# Substitutions in a minibinder against an Rrf2 family regulator

The target was an Rrf2 family transcriptional regulator from Dehalococcoidia.

Target sequence: MDKAVRLVKSDTDYAMRMLVYLAMNGGDGMVSAATLSKKQKIPLDFAYKILQKLCRAKIVKSLKGAKGGFSLLKEAQQITLLDVMETVQGPLIIRPCLLDDKACPVRPSCPVSTRLRQLQENLRESMRNLTLAEILNAKRGD

Starting binder sequence: PSVQEVKEAFVDFLVSARLALEAEEEGEEEYEDFLEDAEKLEIAEERMRILEKYIPIADPESREFLEEMYRTFRRLAEAIRRRRAQ

Here is the predicted structure of the unmutated complex.
Amino acid sequence: MDKAVRLVKSDTDYAMRMLVYLAMNGGDGMVSAATLSKKQKIPLDFAYKILQKLCRAKIVKSLKGAKGGFSLLKEAQQITLLDVMETVQGPLIIRPCLLDDKACPVRPSCPVSTRLRQLQENLRESMRNLTLAEILNAKRGD
Amino acid sequence: PSVQEVKEAFVDFLVSARLALEAEEEGEEEYEDFLEDAEKLEIAEERMRILEKYIPIADPESREFLEEMYRTFRRLAEAIRRRRAQ
Repeated sequence: MDKAVRLVKSDTDYAMRMLVYLAMNGGDGMVSAATLSKKQKIPLDFAYKILQKLCRAKIVKSLKGAKGGFSLLKEAQQITLLDVMETVQGPLIIRPCLLDDKACPVRPSCPVSTRLRQLQENLRESMRNLTLAEILNAKRGD
Repeated sequence: PSVQEVKEAFVDFLVSARLALEAEEEGEEEYEDFLEDAEKLEIAEERMRILEKYIPIADPESREFLEEMYRTFRRLAEAIRRRRAQ
């Protein structure tokens, strides 16, 4: 068993792997869920659910044909790790009270909440600046 | 074809069908595609017939997924028929 805290869950990891594959192999063609499942070693049922979310969020497009398939709808530099994470696993929060002002019983005087809000915003900004294009450049170069 | 091959062949259309149904339920424009309603109806109904043959022989986990596909394709076919009756 792993006792580590995991900020990036399987949903986001699988989503990012599929998006990388689409960016590198999609070109003018469509890539099936079966291909994504096999090439990225993602269970087909899980890949389907993630692809539906990515299509709903307008990150990926799906063609309604007999063969079907998926491709990127946004440019790689417009797709951020933050957007993908919040699309497939939910909003990034450090504590429940940072999601909703009414969730914190001691607001507004809570000094812990104030500092954790700053940390959360710094993390969100870092993830907002990490794009799919930047990830692809790191794979190619360094 | 095996049960796994059927799942793999139908998943892409399953995603498109669910997006179309969700858009209609929310009163939004459908996800852009070039497939006509007549083609969507034909594919959905043919795949339902295939699923009827595979659902009884599938393992429990695959059966659940194939049944989800069947229900989704049926809802899509019903929605298309409703539009064409107008």

All structures and effects described here are computed predictions, and none was verified by measurement.

Step 1. The substitutions p.Phe13Asp and p.Val15Phe were modeled together in the binder's first helix, and they appeared to impair binding severely relative to the starting design, the initial reference. Binder Val15 had rested against target Tyr48 and Phe70, while binder Phe13 had no consistent partner. The variant could not be placed reliably on the target. A bulky ring may have crowded the space that valine filled, or aspartate may have unsettled the helix, but the two effects could not be separated. Neither substitution was kept.

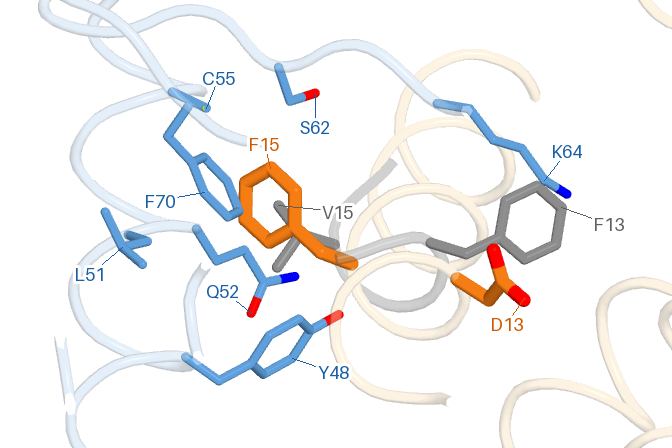
Binder p.Val15Phe and p.Phe13Asp, with old side chains in gray, new ones in orange, and target Tyr48, Leu51, Gln52, Cys55, Ser62, Lys64 and Phe70 in blue. Dashes in these pictures mark polar contacts in a single prediction; only those that persist from model to model count as bonds in the text.

Step 2. In the second helix, p.Phe34Val was expected to strengthen the complex. Binder Phe34 had made no lasting contact, and the smaller valine only grazed target Lys64 and Gly65. Binder Leu35 gained packing against target Gly65, but binder Arg18 came near the like charge of target Arg56, and hydrogen bonds were lost from binder Ser16 to target Ser62 and from binder Arg18 and Glu22 to target Gln52. Removing the ring may have let the helix settle beside the target loop, although these mixed contacts did not clearly explain the gain. This variant became the reference.

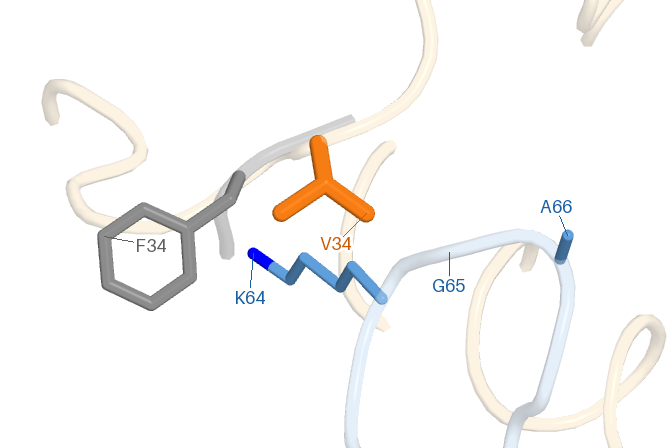
Binder p.Phe34Val with target Lys64, Gly65 and Ala66.

Step 3. The short version for p.Glu30Asp with p.Glu68Tyr: much worse predicted binding. Binder Glu30, in a loop, had formed a salt bridge with target Lys64, and binder Glu68, in the fourth helix, had packed against target Tyr48 and hydrogen-bonded to it. With one acid shortened and the other replaced by a neutral ring, no dependable complex emerged. This step alone could not show which change was responsible, and both were dropped.

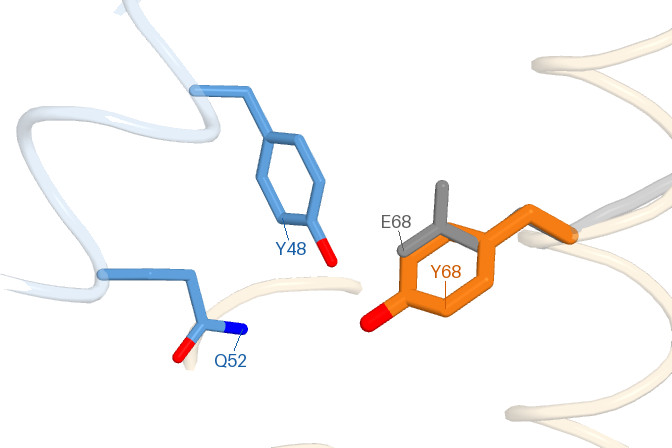
Binder p.Glu68Tyr, overlaid on the reference pose, with target Tyr48 and Gln52.

Step 4. With p.Leu14Trp, the binder likely ranked far below the reference. Leu14, in the binder's first helix, had lain against the ring of target Tyr48, whereas the tryptophan variant had no well-defined bound position. Both side chains are hydrophobic, so the result suggested that size and shape mattered here, with the rigid indole perhaps too large for the space. Leucine stayed.

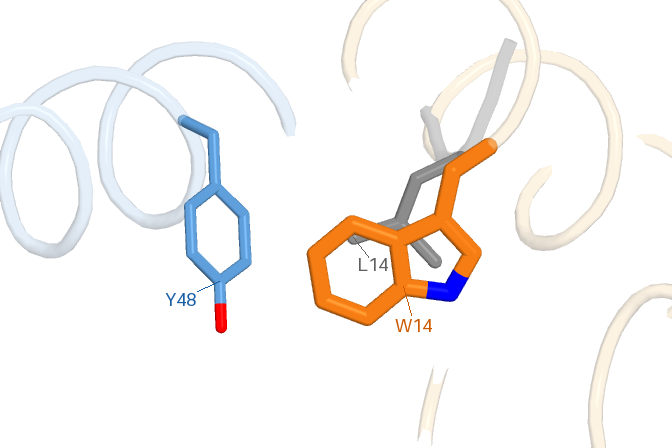
Binder p.Leu14Trp with target Tyr48.

Step 5. Introducing p.Glu68Arg gave a steep decline in predicted binding. The binder's glutamate had offered target Tyr48 both packing and a hydrogen bond, and with arginine the placement of the whole binder became uncertain. A carboxylate can accept a hydrogen bond from a tyrosine hydroxyl, while arginine is a longer, positively charged donor. That charge may also have been unwelcome near target Lys49. The reference was unchanged.

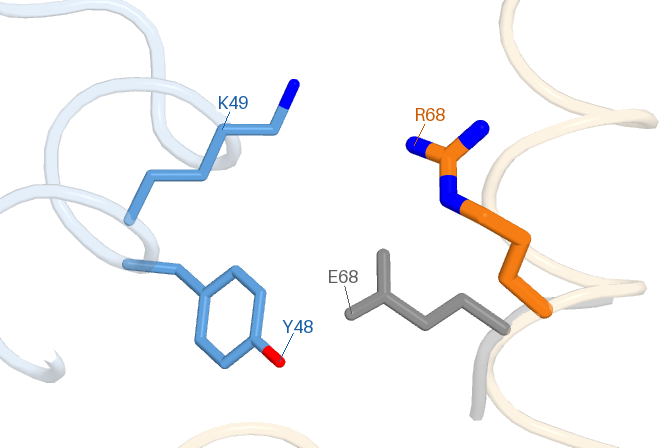
Binder p.Glu68Arg, overlaid on the reference pose, with target Tyr48 and Lys49.

Step 6. Compared with the reference, p.Lys40Gln in the binder's third helix produced tighter predicted binding. Lys40 had no regular contact in the reference, though in the starting design it had sat near the like charge of target Lys64. Glutamine just brushed that lysine. Meanwhile, binder Asp12 gained packing against target Gly68, and binder Asp33 lost its packing against target Lys64. A neutral, polar side chain plausibly eased repulsion from this positively charged stretch of the target. The substitution joined p.Phe34Val in the new reference.

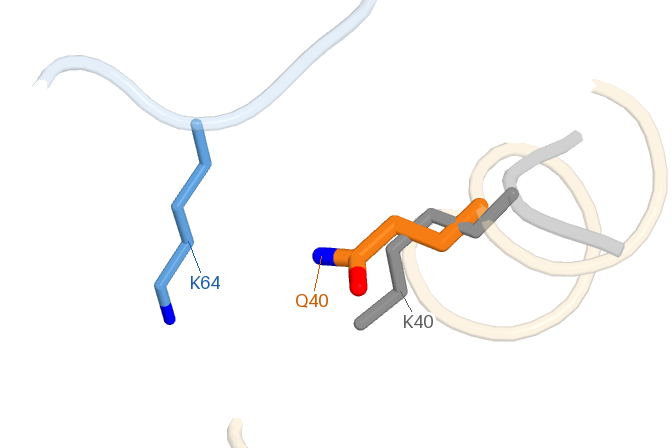
Binder p.Lys40Gln with target Lys64.

Step 7. Modeled here were p.Glu61Asp and p.Glu68Asp, both in the fourth helix, and they appeared to leave binding essentially unaffected. Binder Glu61 had been close to the like charge of target Asp45, and binder Glu68 had engaged target Tyr48. Neither of the shorter aspartates maintained a contact, and binder Arg18 also stopped packing against that tyrosine. Relief of repulsion may have offset the losses, or the Glu68 contacts may have been dispensable as long as a small acid remained there. The pair was not adopted.

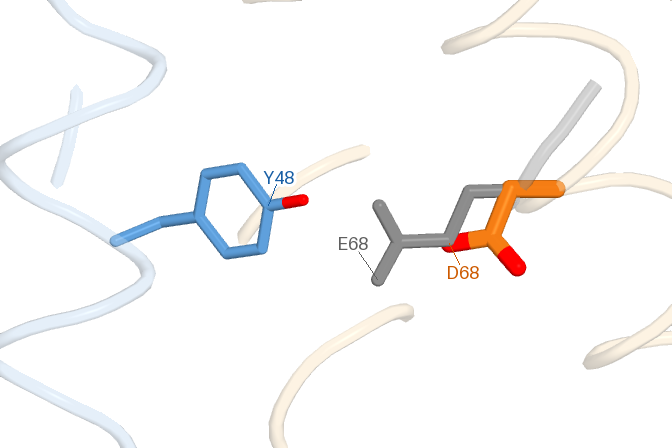
Binder p.Glu68Asp with target Tyr48.

Step 8. In the first helix, p.Arg18Lys was expected to leave the complex about as stable as before. Binder Arg18 had hydrogen-bonded to target Tyr48 and packed against target Tyr48 and Gln52. Lysine preserved the positive charge and the hydrogen bond but gave up the packing, which suggested that arginine's broad, flat end added little here. With no clear gain, the reference retained arginine.

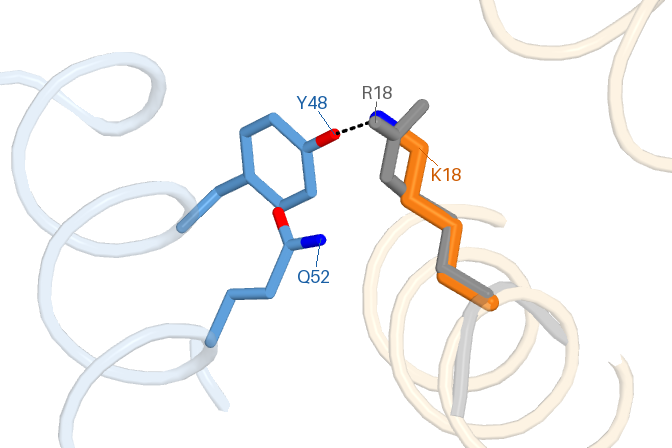
Binder p.Arg18Lys with target Tyr48 and Gln52.

Step 9. For p.Lys7Phe with p.Arg47Trp, the prediction in brief was far worse binding. Binder Lys7, in the first helix, had made only glancing contact with target Leu44, and binder Arg47, in the third, had donated a hydrogen bond to the backbone of target Ala66. Exchanging these flexible, charged residues for aromatic ones left no credible bound arrangement. Added bulk at either site or loss of the backbone bond could have contributed, and both substitutions were discarded.

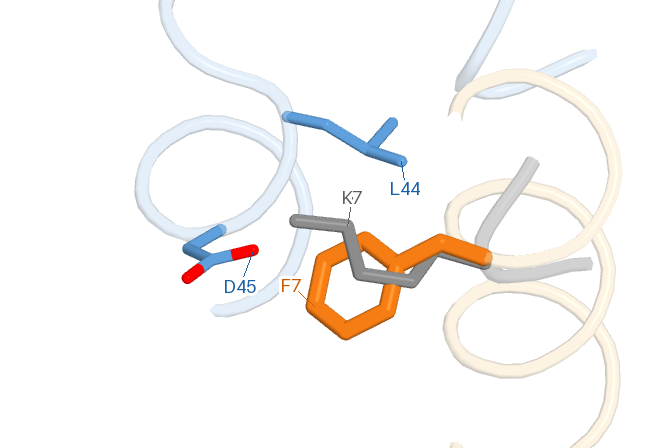
Binder p.Lys7Phe, overlaid on the reference pose, with target Leu44 and Asp45.

Step 10. Carrying p.Leu14Arg, the design was predicted to fall far below the reference as a binder. Where binder Leu14 had covered part of target Tyr48, arginine yielded no trustworthy complex. Arginine can stack on aromatic rings, but here it seemed a poor replacement for a compact nonpolar side chain, possibly because of its length and the cost of partly burying a charge. It was not retained.

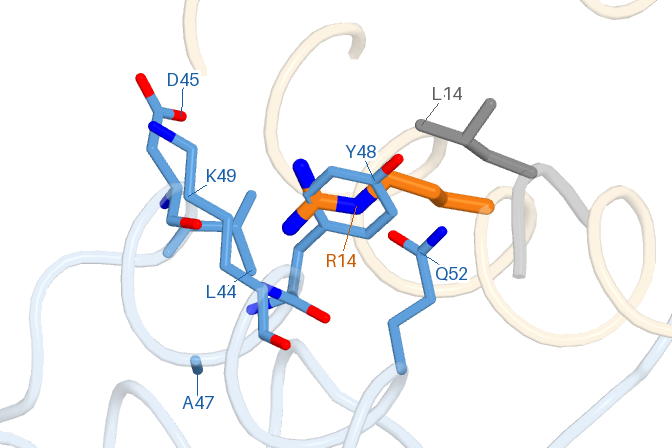
Binder p.Leu14Arg, overlaid on the reference pose, with target Leu44, Asp45, Ala47, Tyr48, Lys49 and Gln52.

Step 11. Introducing p.Lys7Tyr brought a large drop in modeled binding. Binder Lys7 had scarcely reached target Leu44, yet the tyrosine variant could not be positioned with any certainty. So slight a contact did not explain so large a loss. Together with step 9, the result suggested that an aromatic ring was poorly tolerated at this position, while leaving the effect of p.Arg47Trp unknown. Lysine remained.

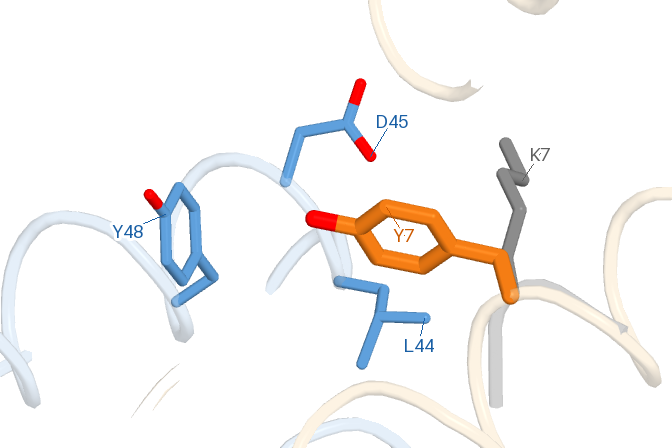
Binder p.Lys7Tyr, overlaid on the reference pose, with target Leu44, Asp45 and Tyr48.

Step 12. Set against the reference, p.Arg47His with p.Glu68Met produced much looser computed binding. Binder Arg47 had reached the backbone of target Ala66, and binder Glu68 had bonded to target Tyr48, but the variant found no convincing fit. Histidine has less reach than arginine, and methionine lacks glutamate's charge and is a weak hydrogen-bond acceptor. Neither change was isolated, although this was another poor result for a variant without an acid at position 68. Both were set aside.

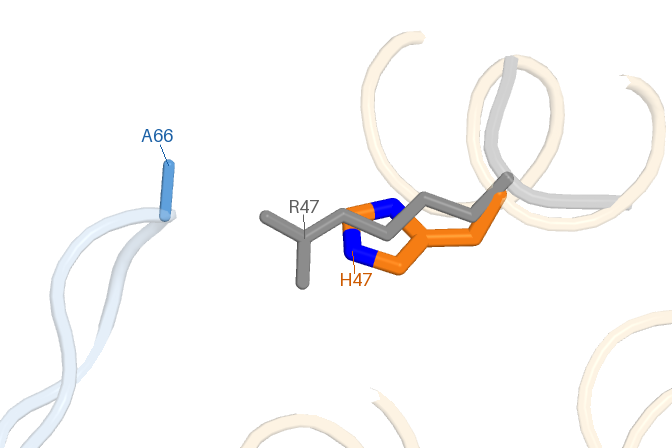
Binder p.Arg47His, overlaid on the reference pose, with target Ala66.

Step 13. When p.Glu22Ile was modeled in the first helix, it appeared to make little difference to binding. Binder Glu22 had both leaned on target Arg56 and formed a salt bridge with it, and isoleucine kept only the packing. Salt bridges exposed to water often contribute little net stability, so this one may have been worth no more than the nonpolar contact isoleucine offered. The reference kept glutamate.

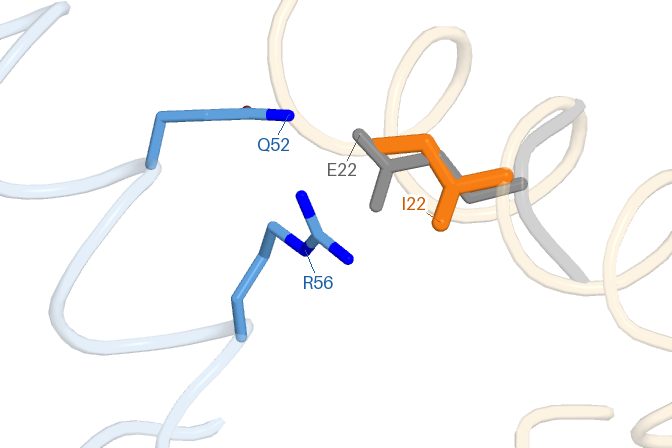
Binder p.Glu22Ile with target Gln52 and Arg56.

Step 14. Together, p.Gln4Glu and p.Arg18Lys in the first helix were expected to strengthen the complex. Local contacts hardly changed: binder Glu4 skimmed target Leu44 as glutamine had, and binder Lys18 matched arginine's hydrogen bond to target Tyr48 and its packing against Tyr48 and Gln52. Elsewhere, binder Phe13 now rested on target Ala66, and binder Ser16 packed against target Gly65 and hydrogen-bonded to its backbone. Since p.Arg18Lys alone had been neutral in step 8, the gain probably came from p.Gln4Glu or from the combination. Extra negative charge might have suited this lysine-rich site or stabilized the start of the helix. Both substitutions entered the reference.

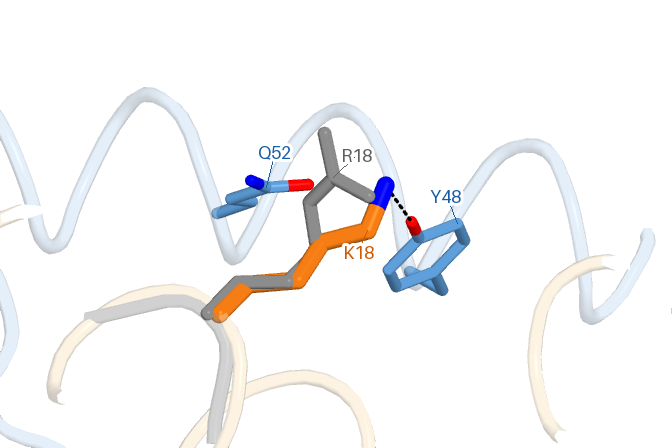
Binder p.Arg18Lys with target Tyr48 and Gln52.

Step 15. The short version for p.Leu14Lys: binding was predicted to be far weaker. Binder Leu14 had still been packed against target Tyr48, and with lysine no reliable binding mode was found. Tryptophan, arginine and lysine had now all fared badly here. The simplest inference was that the position needed both the modest size and the nonpolar character of leucine, which was retained.

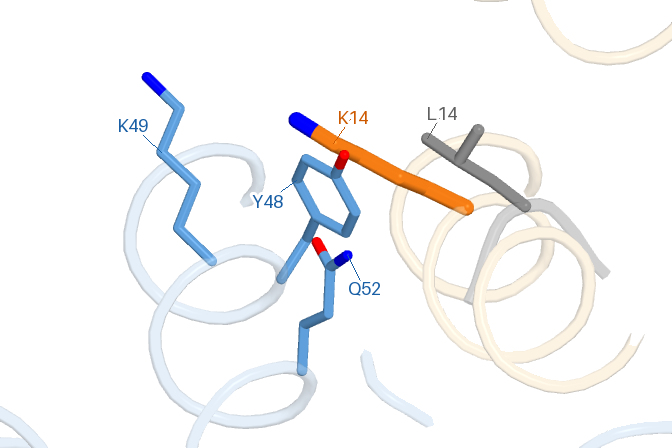
Binder p.Leu14Lys, overlaid on the reference pose, with target Tyr48, Lys49 and Gln52.

Step 16. With p.Asp12Met, the binder likely ranked a long way below the reference. Asp12, in the binder's first helix, had nestled against target Ser32 and Gly68 while hydrogen-bonding to the backbone of target Ala33 and Gly69. The methionine variant had no clear seat on the target. A short carboxylate is well suited to accepting bonds from backbone amides, and a longer nonpolar side chain would probably have crowded those groups and left them unsatisfied. Aspartate stayed.

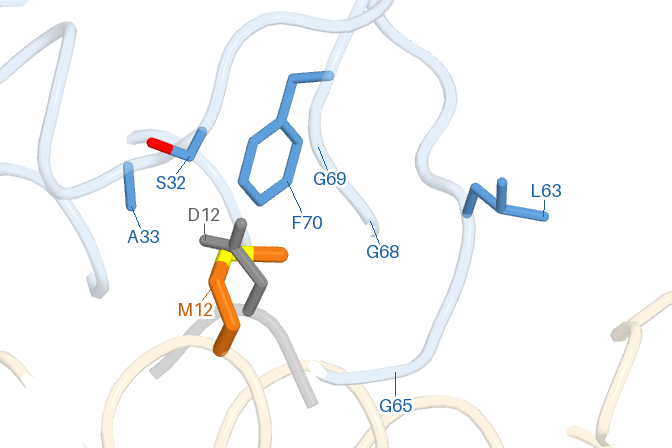
Binder p.Asp12Met with target Ser32, Ala33, Leu63, Gly65, Gly68, Gly69 and Phe70.

Step 17. Introducing p.Glu30Trp led to a sharp decline in predicted binding. In this reference, the binder's loop residue Glu30 had formed a salt bridge with target Lys58 and used its own backbone to hydrogen-bond to target Lys64. With tryptophan, the geometry of the complex was left in doubt. The substitution removed a charge and added a large ring, either of which might have disturbed the loop. It was not carried forward.

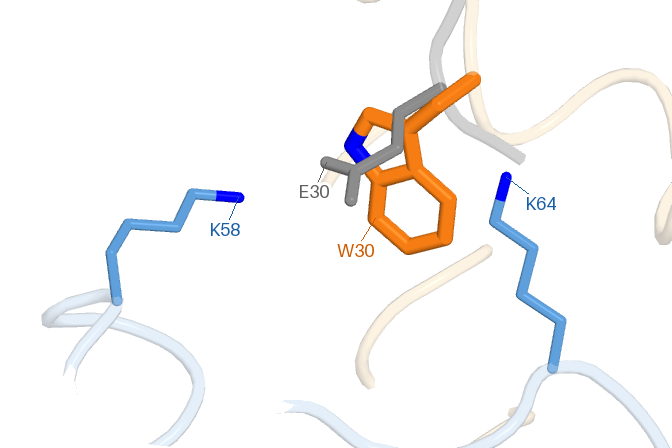
Binder p.Glu30Trp, overlaid on the reference pose, with target Lys58 and Lys64.

Step 18. Compared with the reference, p.Glu30Asp produced roughly equivalent predicted binding. Binder Asp30 kept the backbone hydrogen bond to target Lys64 but lost the salt bridge to target Lys58. That bridge therefore seemed dispensable, and tryptophan's penalty more likely reflected its bulk or its lack of negative charge. The result also pointed to p.Glu68Tyr as the harmful change in step 3, although the reference had changed since then. Glutamate was kept.

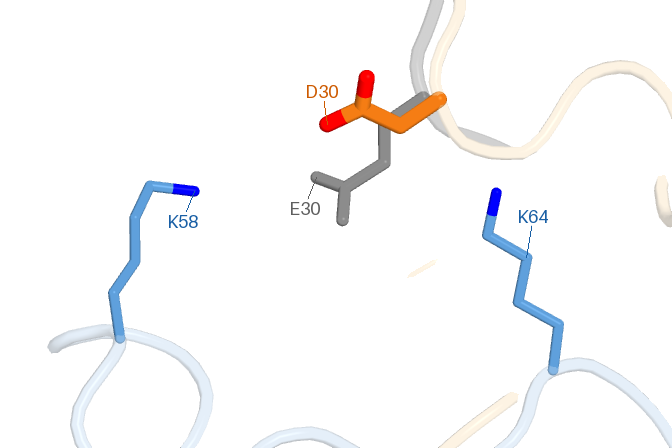
Binder p.Glu30Asp with target Lys58 and Lys64.

The best design overall was the reference from step 14, carrying p.Gln4Glu, p.Arg18Lys, p.Phe34Val and p.Lys40Gln. It was predicted to bind far better than the starting design, and its interface was modeled with confidence.

Final binder sequence: PSVEEVKEAFVDFLVSAKLALEAEEEGEEEYEDVLEDAEQLEIAEERMRILEKYIPIADPESREFLEEMYRTFRRLAEAIRRRRAQ

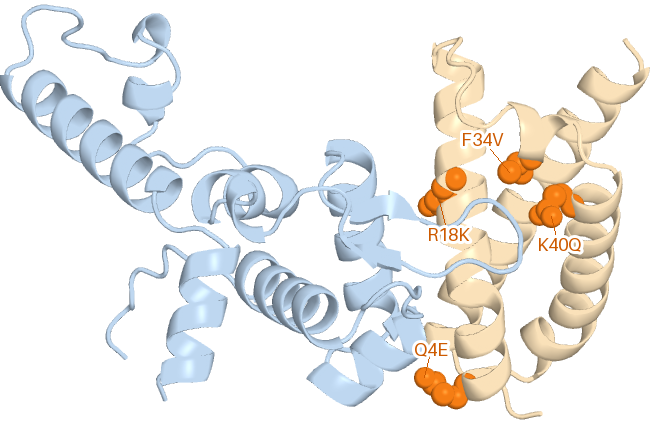
The whole final complex, with the target in pale blue, the binder in pale orange and the side chains that differ from the start as orange spheres.

For this target, the predictions favored a binder whose first helix carried much of the interface. They called for a short acid at binder position 12 to meet the backbone of target Ala33 and Gly69, and for compact nonpolar side chains around target Tyr48, most clearly binder Leu14, alongside Val11 and Val15. Binder Phe65 and Glu68 joined that cluster from the fourth helix, with only acids faring well at position 68. Either lysine or arginine at binder position 18 supplied a further hydrogen bond to the tyrosine.

Beside the target loop from Lys64 to Ala66, the predictions preferred valine to phenylalanine at binder position 34 and neutral glutamine to lysine at position 40. Binder Glu4 was favored in combination with Lys18, while the salt bridges from binder positions 22 and 30 appeared optional. The changes to avoid, as modeled, were a bulky or positively charged residue at binder position 14, methionine at 12, an aromatic ring at 7, tryptophan at 30 and a reversal of charge at 68.